What the SixA surface asks of a small binder

Target, the phosphohistidine phosphatase SixA from Gammaproteobacteria: MRHGDAVSRANTDAERPLSERGIAEAESMVDTLLAEPPGLIWVSPYLRAQQTKDAVVAGLTQQGCNPLVETVEGITPDDHPMAVLALLSRYQESADQAQGPLLLVSHNPLVSLLLSVLTEGHAQPSIGMATASIACLQGDVFASGSMILEWYKTPGI
Starting binder, an 87-residue minibinder: MEIDEEFARRLSGRLEREKFLRIKRSLDSLLYGGFYTREYREHQLQVIHGYIKRLYEEENGEKISDEDVRRYMAALLEQVRRERAQQ

This is the structural model for those sequences.
């Protein structure tokens, strides 16, 4: 999931909050997540990602879904997609995997690069992920070119 | 190094077809994807090695040695190279 729309100005990039539209975008994606509720959410430490996570967790919790949430330092905008694949592989090898899907709440360019790397095996994204959009990937291993894009959904707003 | 095509074919036949095709796609991306450092490629080869071992042991109910997985991966990499050379 890419974070919702953010305001254009803040003291630092990491402190740019969601806009009112960005909050509404994130809230509108709750029904999409309810079809396959995440068991674990990895979220960037950046404020706009945290606020996106807060909006979706609030909606999931109201429906009786209580995902675990972890802030992951390695999924910020400028992080390398191959370093993220390493994190995903360590998670997959761990004994403490949550039940259900893993949801990443992160940023462009990283999420669009991850989508291209995991599904096509190259870092040339054909699609820049829209704000608050979700790409759902299916596969048994976090390796380059190993996964299939099951669906891609954007906010209706 | 000479490739054991019969060994690779037999081992590929003991994996689920769709998962085998995804393994080959991953190996093709490592050879021809173009954005890897050596460190990232080596890590990805370790990930695929672990996946093949897990997949084989889960689907067949028997252990496979790391040596046999390395032998299998070497054969698959050579097969991918030959398939690319035919295009």

Which part of SixA does the binder face? The site is built from two helical stretches, one with Met82, Ala83, Leu85, Ala86 and Ser89, the other with Val117, Thr119 and Glu120. Loops complete it, with His80, Gly121 to Ala123 and the long run from Asp140 to Met147, and Ile148 follows on a strand. The binder is a bundle of four helices.

How should the outcomes be read? Every structure and every binding effect here is computed, and only experiments could confirm them. Each mutant is built on the incumbent, the best design so far, and replaces it only if it is predicted to do better.

What happens when the swaps R25H, Y51V and R54L are made together? In the starting design, Arg25 on helix 2 packs against the target's Gly145 and hydrogen-bonds to its backbone. On helix 3, Tyr51 packs on Asp140 and Val141 and hydrogen-bonds to Asp140, while Arg54 only grazes Gln92 and Asp140. The mutant is far less likely to bind, by the model, and the incumbent stays. The binder is no longer placed with confidence, so no new contacts can be read. Valine cannot replace tyrosine's hydroxyl, which may contribute, but the three swaps are not separated.

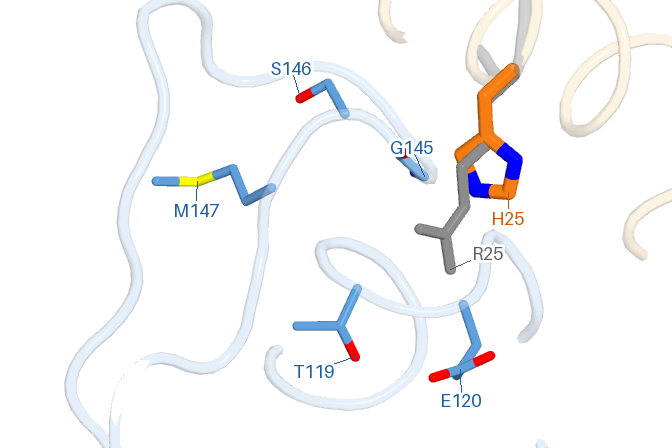
Close-up of R25H laid onto the earlier design's pose, with the old side chain gray, the new one orange, and the target's Thr119, Glu120, Gly145, Ser146 and Met147 blue. Only one of the repeated predictions is pictured each time, with dashes for its possible hydrogen bonds; the text goes by what most predictions agree on, which may be fewer bonds.

And K19R, R25V and Y36A? Lys19, on helix 2, forms a salt bridge with the target's Asp140. Arg25 holds Gly145 as before, and Tyr36, in the loop before helix 3, packs on Met82 and Ser144 and hydrogen-bonds to Ser144. Predicted affinity falls sharply, so the incumbent stands. Again the model offers no trustworthy placement. Valine and alanine both remove polar groups that were in use, a likely part of the loss, though K19R may share in it.

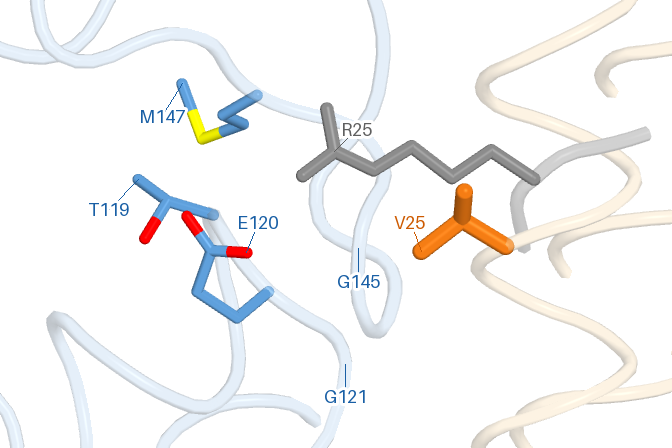
Close-up of R25V, with the target's Thr119, Glu120, Gly121, Gly145 and Met147.

What does Q46R do on its own? Gln46 sits on helix 3 and has no steady contact with the target. This swap is predicted to strengthen binding, and the mutant becomes the incumbent. Arg46 makes no steady contact either. The swap adds a positive charge, but the contacts do not explain the gain.

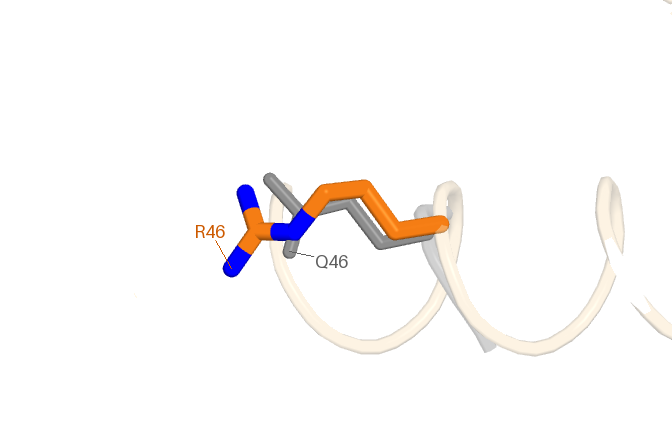
Close-up of Q46R, where no target residue is close enough to be drawn.

Can K19R and S26T be made together? Lys19 still pairs with Asp140, and Ser26, further along helix 2, hydrogen-bonds to the backbone of the target's Ser144. By the model, this mutant is much less likely to bind, and the incumbent is kept. Its pose is too uncertain to show what replaces those contacts. Threonine keeps the hydroxyl but is bulkier, so crowding at position 26 is possible; K19R keeps the charge, and its share is unknown.

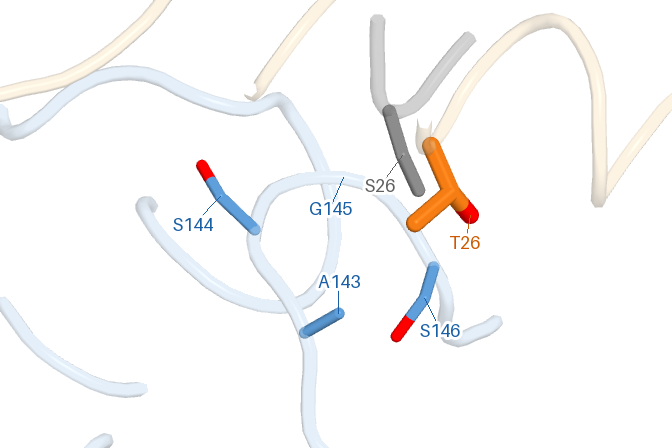
Close-up of S26T, with the target's Ala143, Ser144, Gly145 and Ser146.

What about L15V, in the loop between helices 1 and 2? Leu15 has no steady contact with the target. Binding is nonetheless predicted to weaken, and the incumbent holds its place. Val15 touches nothing on SixA either, but Ser29 on helix 2 loses its hydrogen bond to the backbone of Ser144. Valine is smaller than leucine, so the swap may slightly loosen the binder's own packing.

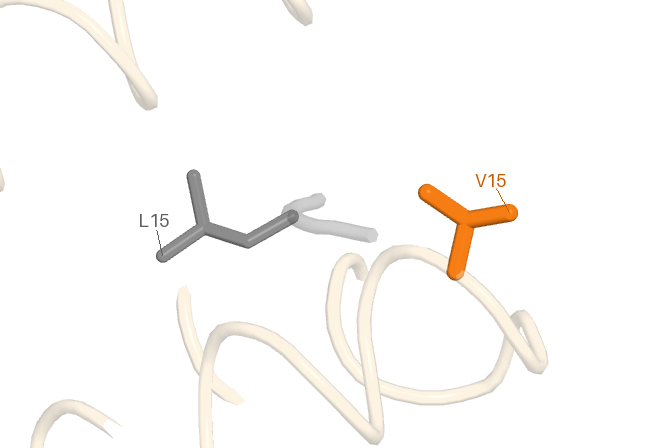
Close-up of L15V with the old binder laid onto the new pose, where no target residue is close enough to be drawn.

How does the design respond to S12A, H43N and Q79E? His43, on helix 3, packs on the target's Ala86. Ser12 on helix 1 and Gln79 on helix 4 have no steady target contact. Predicted affinity drops, and the incumbent remains. Asn43 only brushes Ala86, and Arg25 loses its hydrogen bond to the backbone of Gly145. Asparagine lacks histidine's ring and so offers less surface for packing, but the loss belongs to the trio as a whole.

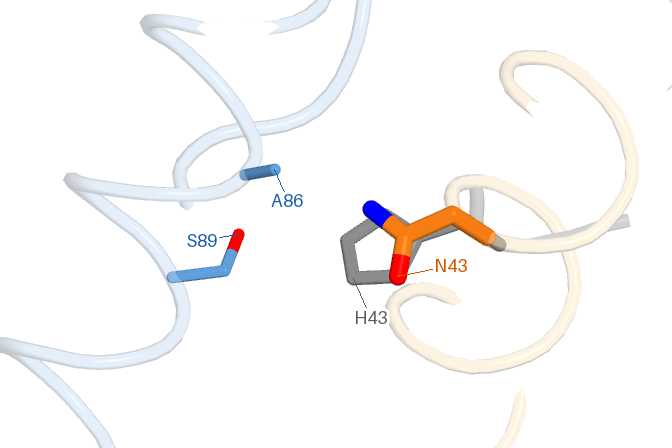
Close-up of H43N, with the target's Ala86 and Ser89.

What follows from T37E and I48L? Thr37, in the loop before helix 3, has no steady target contact, and Ile48 on helix 3 just grazes Ala143. The mutant is more likely to bind, by the model, and becomes the incumbent. Leu48 now packs on Ala143, while Glu37 still touches nothing. There are costs: Phe35 no longer packs on Ala123, and Tyr36 loses both its packing on Met82 and its hydrogen bond to Ser144. Leucine's different branching may suit the small alanine better, though T37E could also contribute.

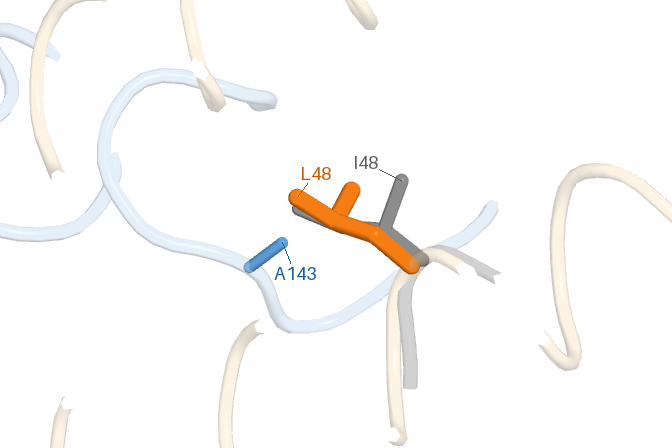
Close-up of I48L, with the target's Ala143.

What if helix 3 takes a proline, through V47P? Val47 lightly touches the target's Ser89, Val141 and Phe142. Binding is predicted to weaken greatly, and the incumbent stays. Pro47 does pack on Ser89, but Ser29 trades its hydrogen bond to the backbone of Ser144 for one to the backbone of Gly121, and Phe35 stops packing on Gly121. Proline fits poorly inside a helix, so a disturbed helix 3 is the likely reason.

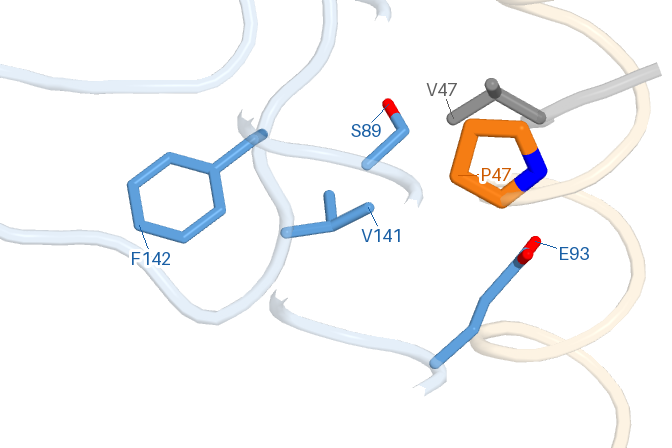
Close-up of V47P, with the target's Ser89, Glu93, Val141 and Phe142.

What does S26V show when tried alone? Ser26 still hydrogen-bonds to the backbone of Ser144. Predicted affinity falls by a large margin, leaving the incumbent in place, and the model cannot settle on a pose. Valine is bulkier than serine, as threonine is, and it also lacks the hydroxyl; either difference could matter here.

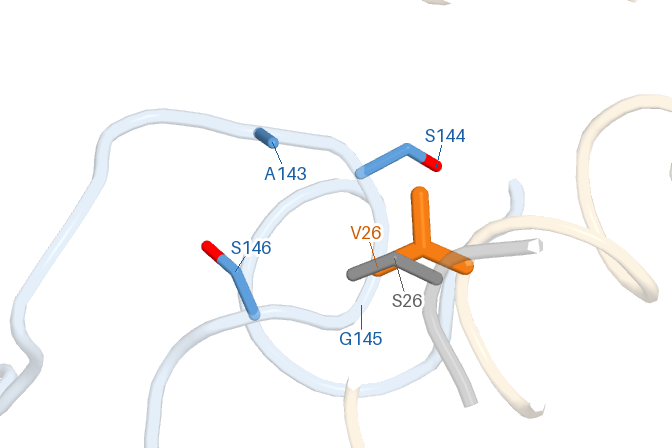
Close-up of S26V, with the target's Ala143, Ser144, Gly145 and Ser146.

Does it matter if E5P, F35L and Q86A come together? Phe35, in the loop before helix 3, packs on Met82, Val117, Gly121, His122 and Ser144. Glu5 on helix 1 and Gln86 on helix 4 have no steady target contact. Predicted binding is about the same, so the incumbent is retained. Leu35 keeps only the packing on Met82, and the other two new residues touch nothing. Leucine is still greasy, which may be enough here, although the other swaps could be masking a cost.

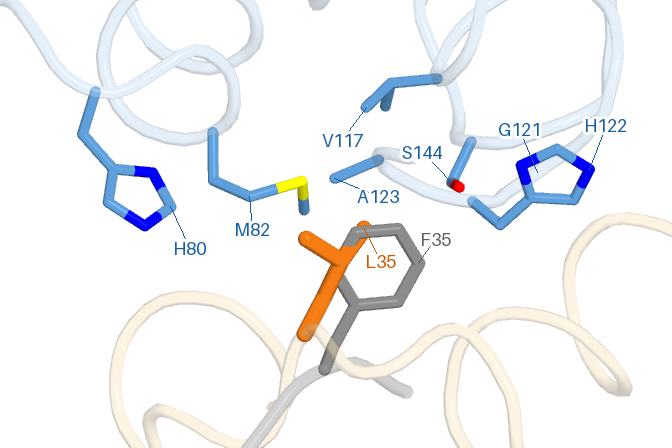
Close-up of F35L, with the target's His80, Met82, Val117, Gly121, His122, Ala123 and Ser144.

And R22N, F35H and R54H? Arg22 on helix 2 packs on Ile148, Phe35 has the contacts just described, and Arg54 on helix 3 now hydrogen-bonds to the backbone of Asp140. The mutant is far less likely to bind, by the model, and the incumbent stands. No reliable pose remains to compare. Histidine is more polar than phenylalanine or leucine and may suit this greasy spot less well, but the trio does not isolate it.

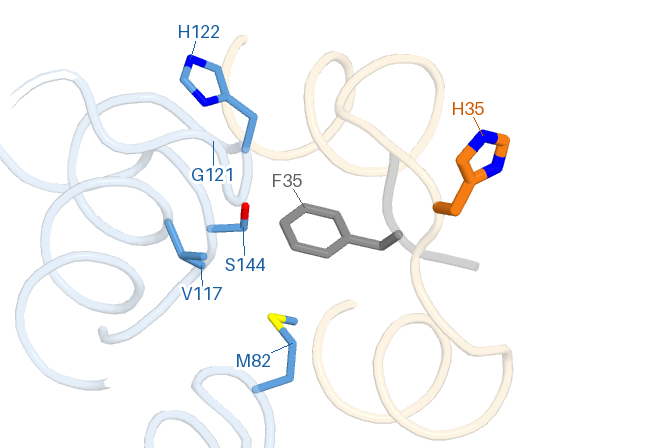
Close-up of F35H laid onto the earlier design's pose, with the target's Met82, Val117, Gly121, His122 and Ser144.

What do E6A, E59Q and Q79E do, on helices 1, 3 and 4? None of the three old residues has a steady contact with SixA. Together they are predicted to strengthen binding, and this mutant becomes the incumbent. The new residues stay clear of the target too, while Ser29 now also packs on Ser144. The contacts do not say why three distant swaps help, or which one matters.

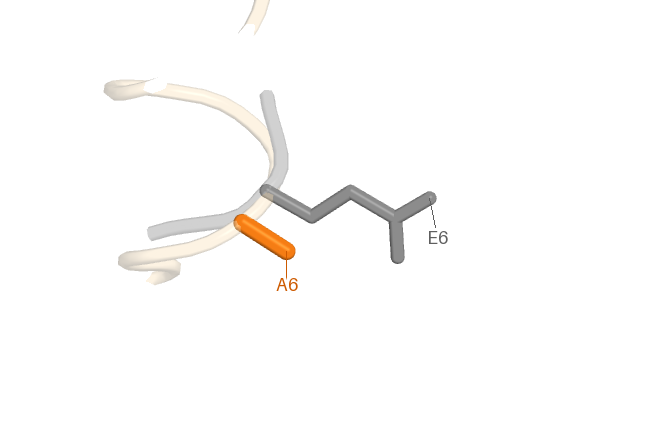
Close-up of E6A, where no target residue is close enough to be drawn.

Is anything changed by E18G and N60T? Glu18 on helix 2 skims Ile148, and Asn60 on helix 3 touches nothing steadily. Predicted affinity barely moves, and the incumbent is kept. Gly18 loses the slight touch, and Thr60 gains none. A contact that faint probably contributed little.

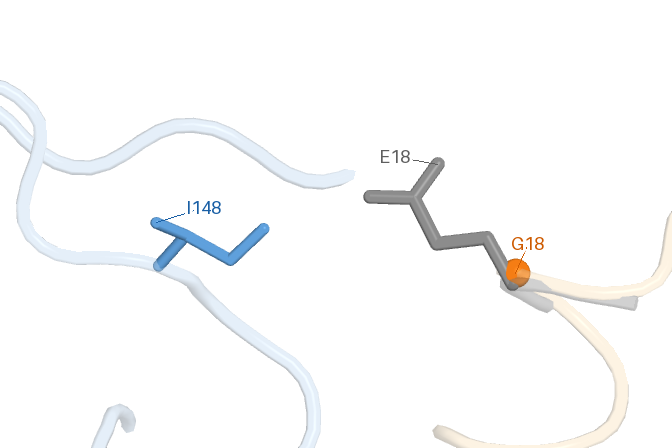
Close-up of E18G, with the target's Ile148.

What of E5P with H43N? Glu5 has no steady target contact, and His43 packs on Ala86. The model expects binding about equal to the incumbent's, so the incumbent stays. Asn43 only skims Ala86, and Ser29 switches its backbone partner from Ser144 to Gly121. The histidine's packing is perhaps worth little by itself.

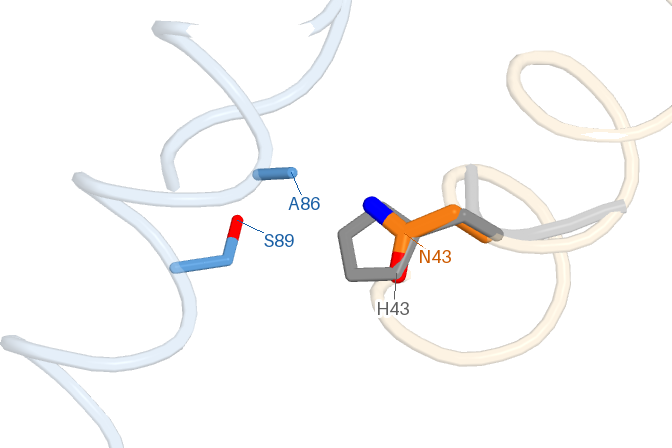
Close-up of H43N, with the target's Ala86 and Ser89.

Finally, how do K19P and Y40G fare? Lys19 holds its salt bridge with Asp140, and Tyr40 on helix 3 packs on His80, Met82 and Ala83. Binding is predicted to weaken severely, and the incumbent remains. Neither new residue makes a steady contact, and Ser29 again turns from the backbone of Ser144 to that of Gly121. A charge and an aromatic ring are both gone, which fits the loss, but the pair cannot be split.

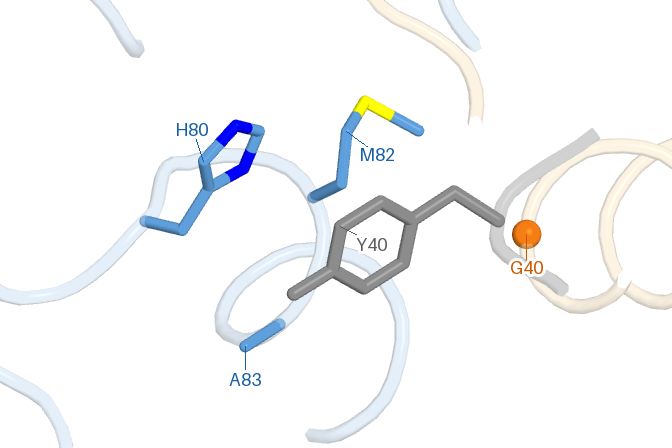
Close-up of Y40G, with the target's His80, Met82 and Ala83.

Which design comes out best? It is the incumbent carrying Q46R, T37E, I48L, E6A, E59Q and Q79E, and its predicted affinity is far higher than the starting design's.

Best design: MEIDEAFARRLSGRLEREKFLRIKRSLDSLLYGGFYEREYREHQLRVLHGYIKRLYEEQNGEKISDEDVRRYMAALLEEVRRERAQQ

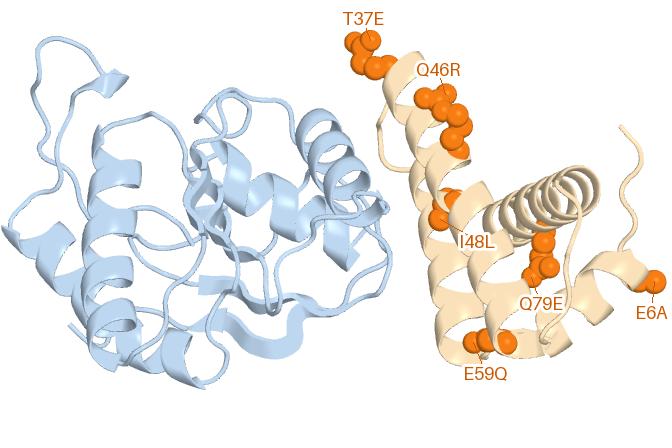
The whole final complex, with the target pale blue, the binder pale orange, and the side chains that differ from the start as orange spheres.

What, then, does this target want from a binder? On helix 2, the predictions favor a small serine at position 26, beside the backbone of Ser144; both bulkier replacements fail, one of them alone. They also favor keeping Lys19 opposite Asp140 and Arg25 beside Gly145, though every swap there came with others. Ser29 was never swapped, but it reaches the same Ser144.

On helix 3 and the loop before it, the site takes greasy and aromatic side chains: Tyr40 against His80, Met82 and Ala83, Leu48 against Ala143, and Phe35 over Met82 and Val117, where leucine seems tolerable and histidine is doubtful. Tyr51 adds a hydroxyl for Asp140. His43 looks more negotiable.

What is best avoided? Proline in the middle of helix 3 is the clearest case, while proline at position 5, near the start of the chain, seems harmless in the company tried. Swaps far from the target can also shift the prediction either way, so a residue that touches nothing is not always free to change.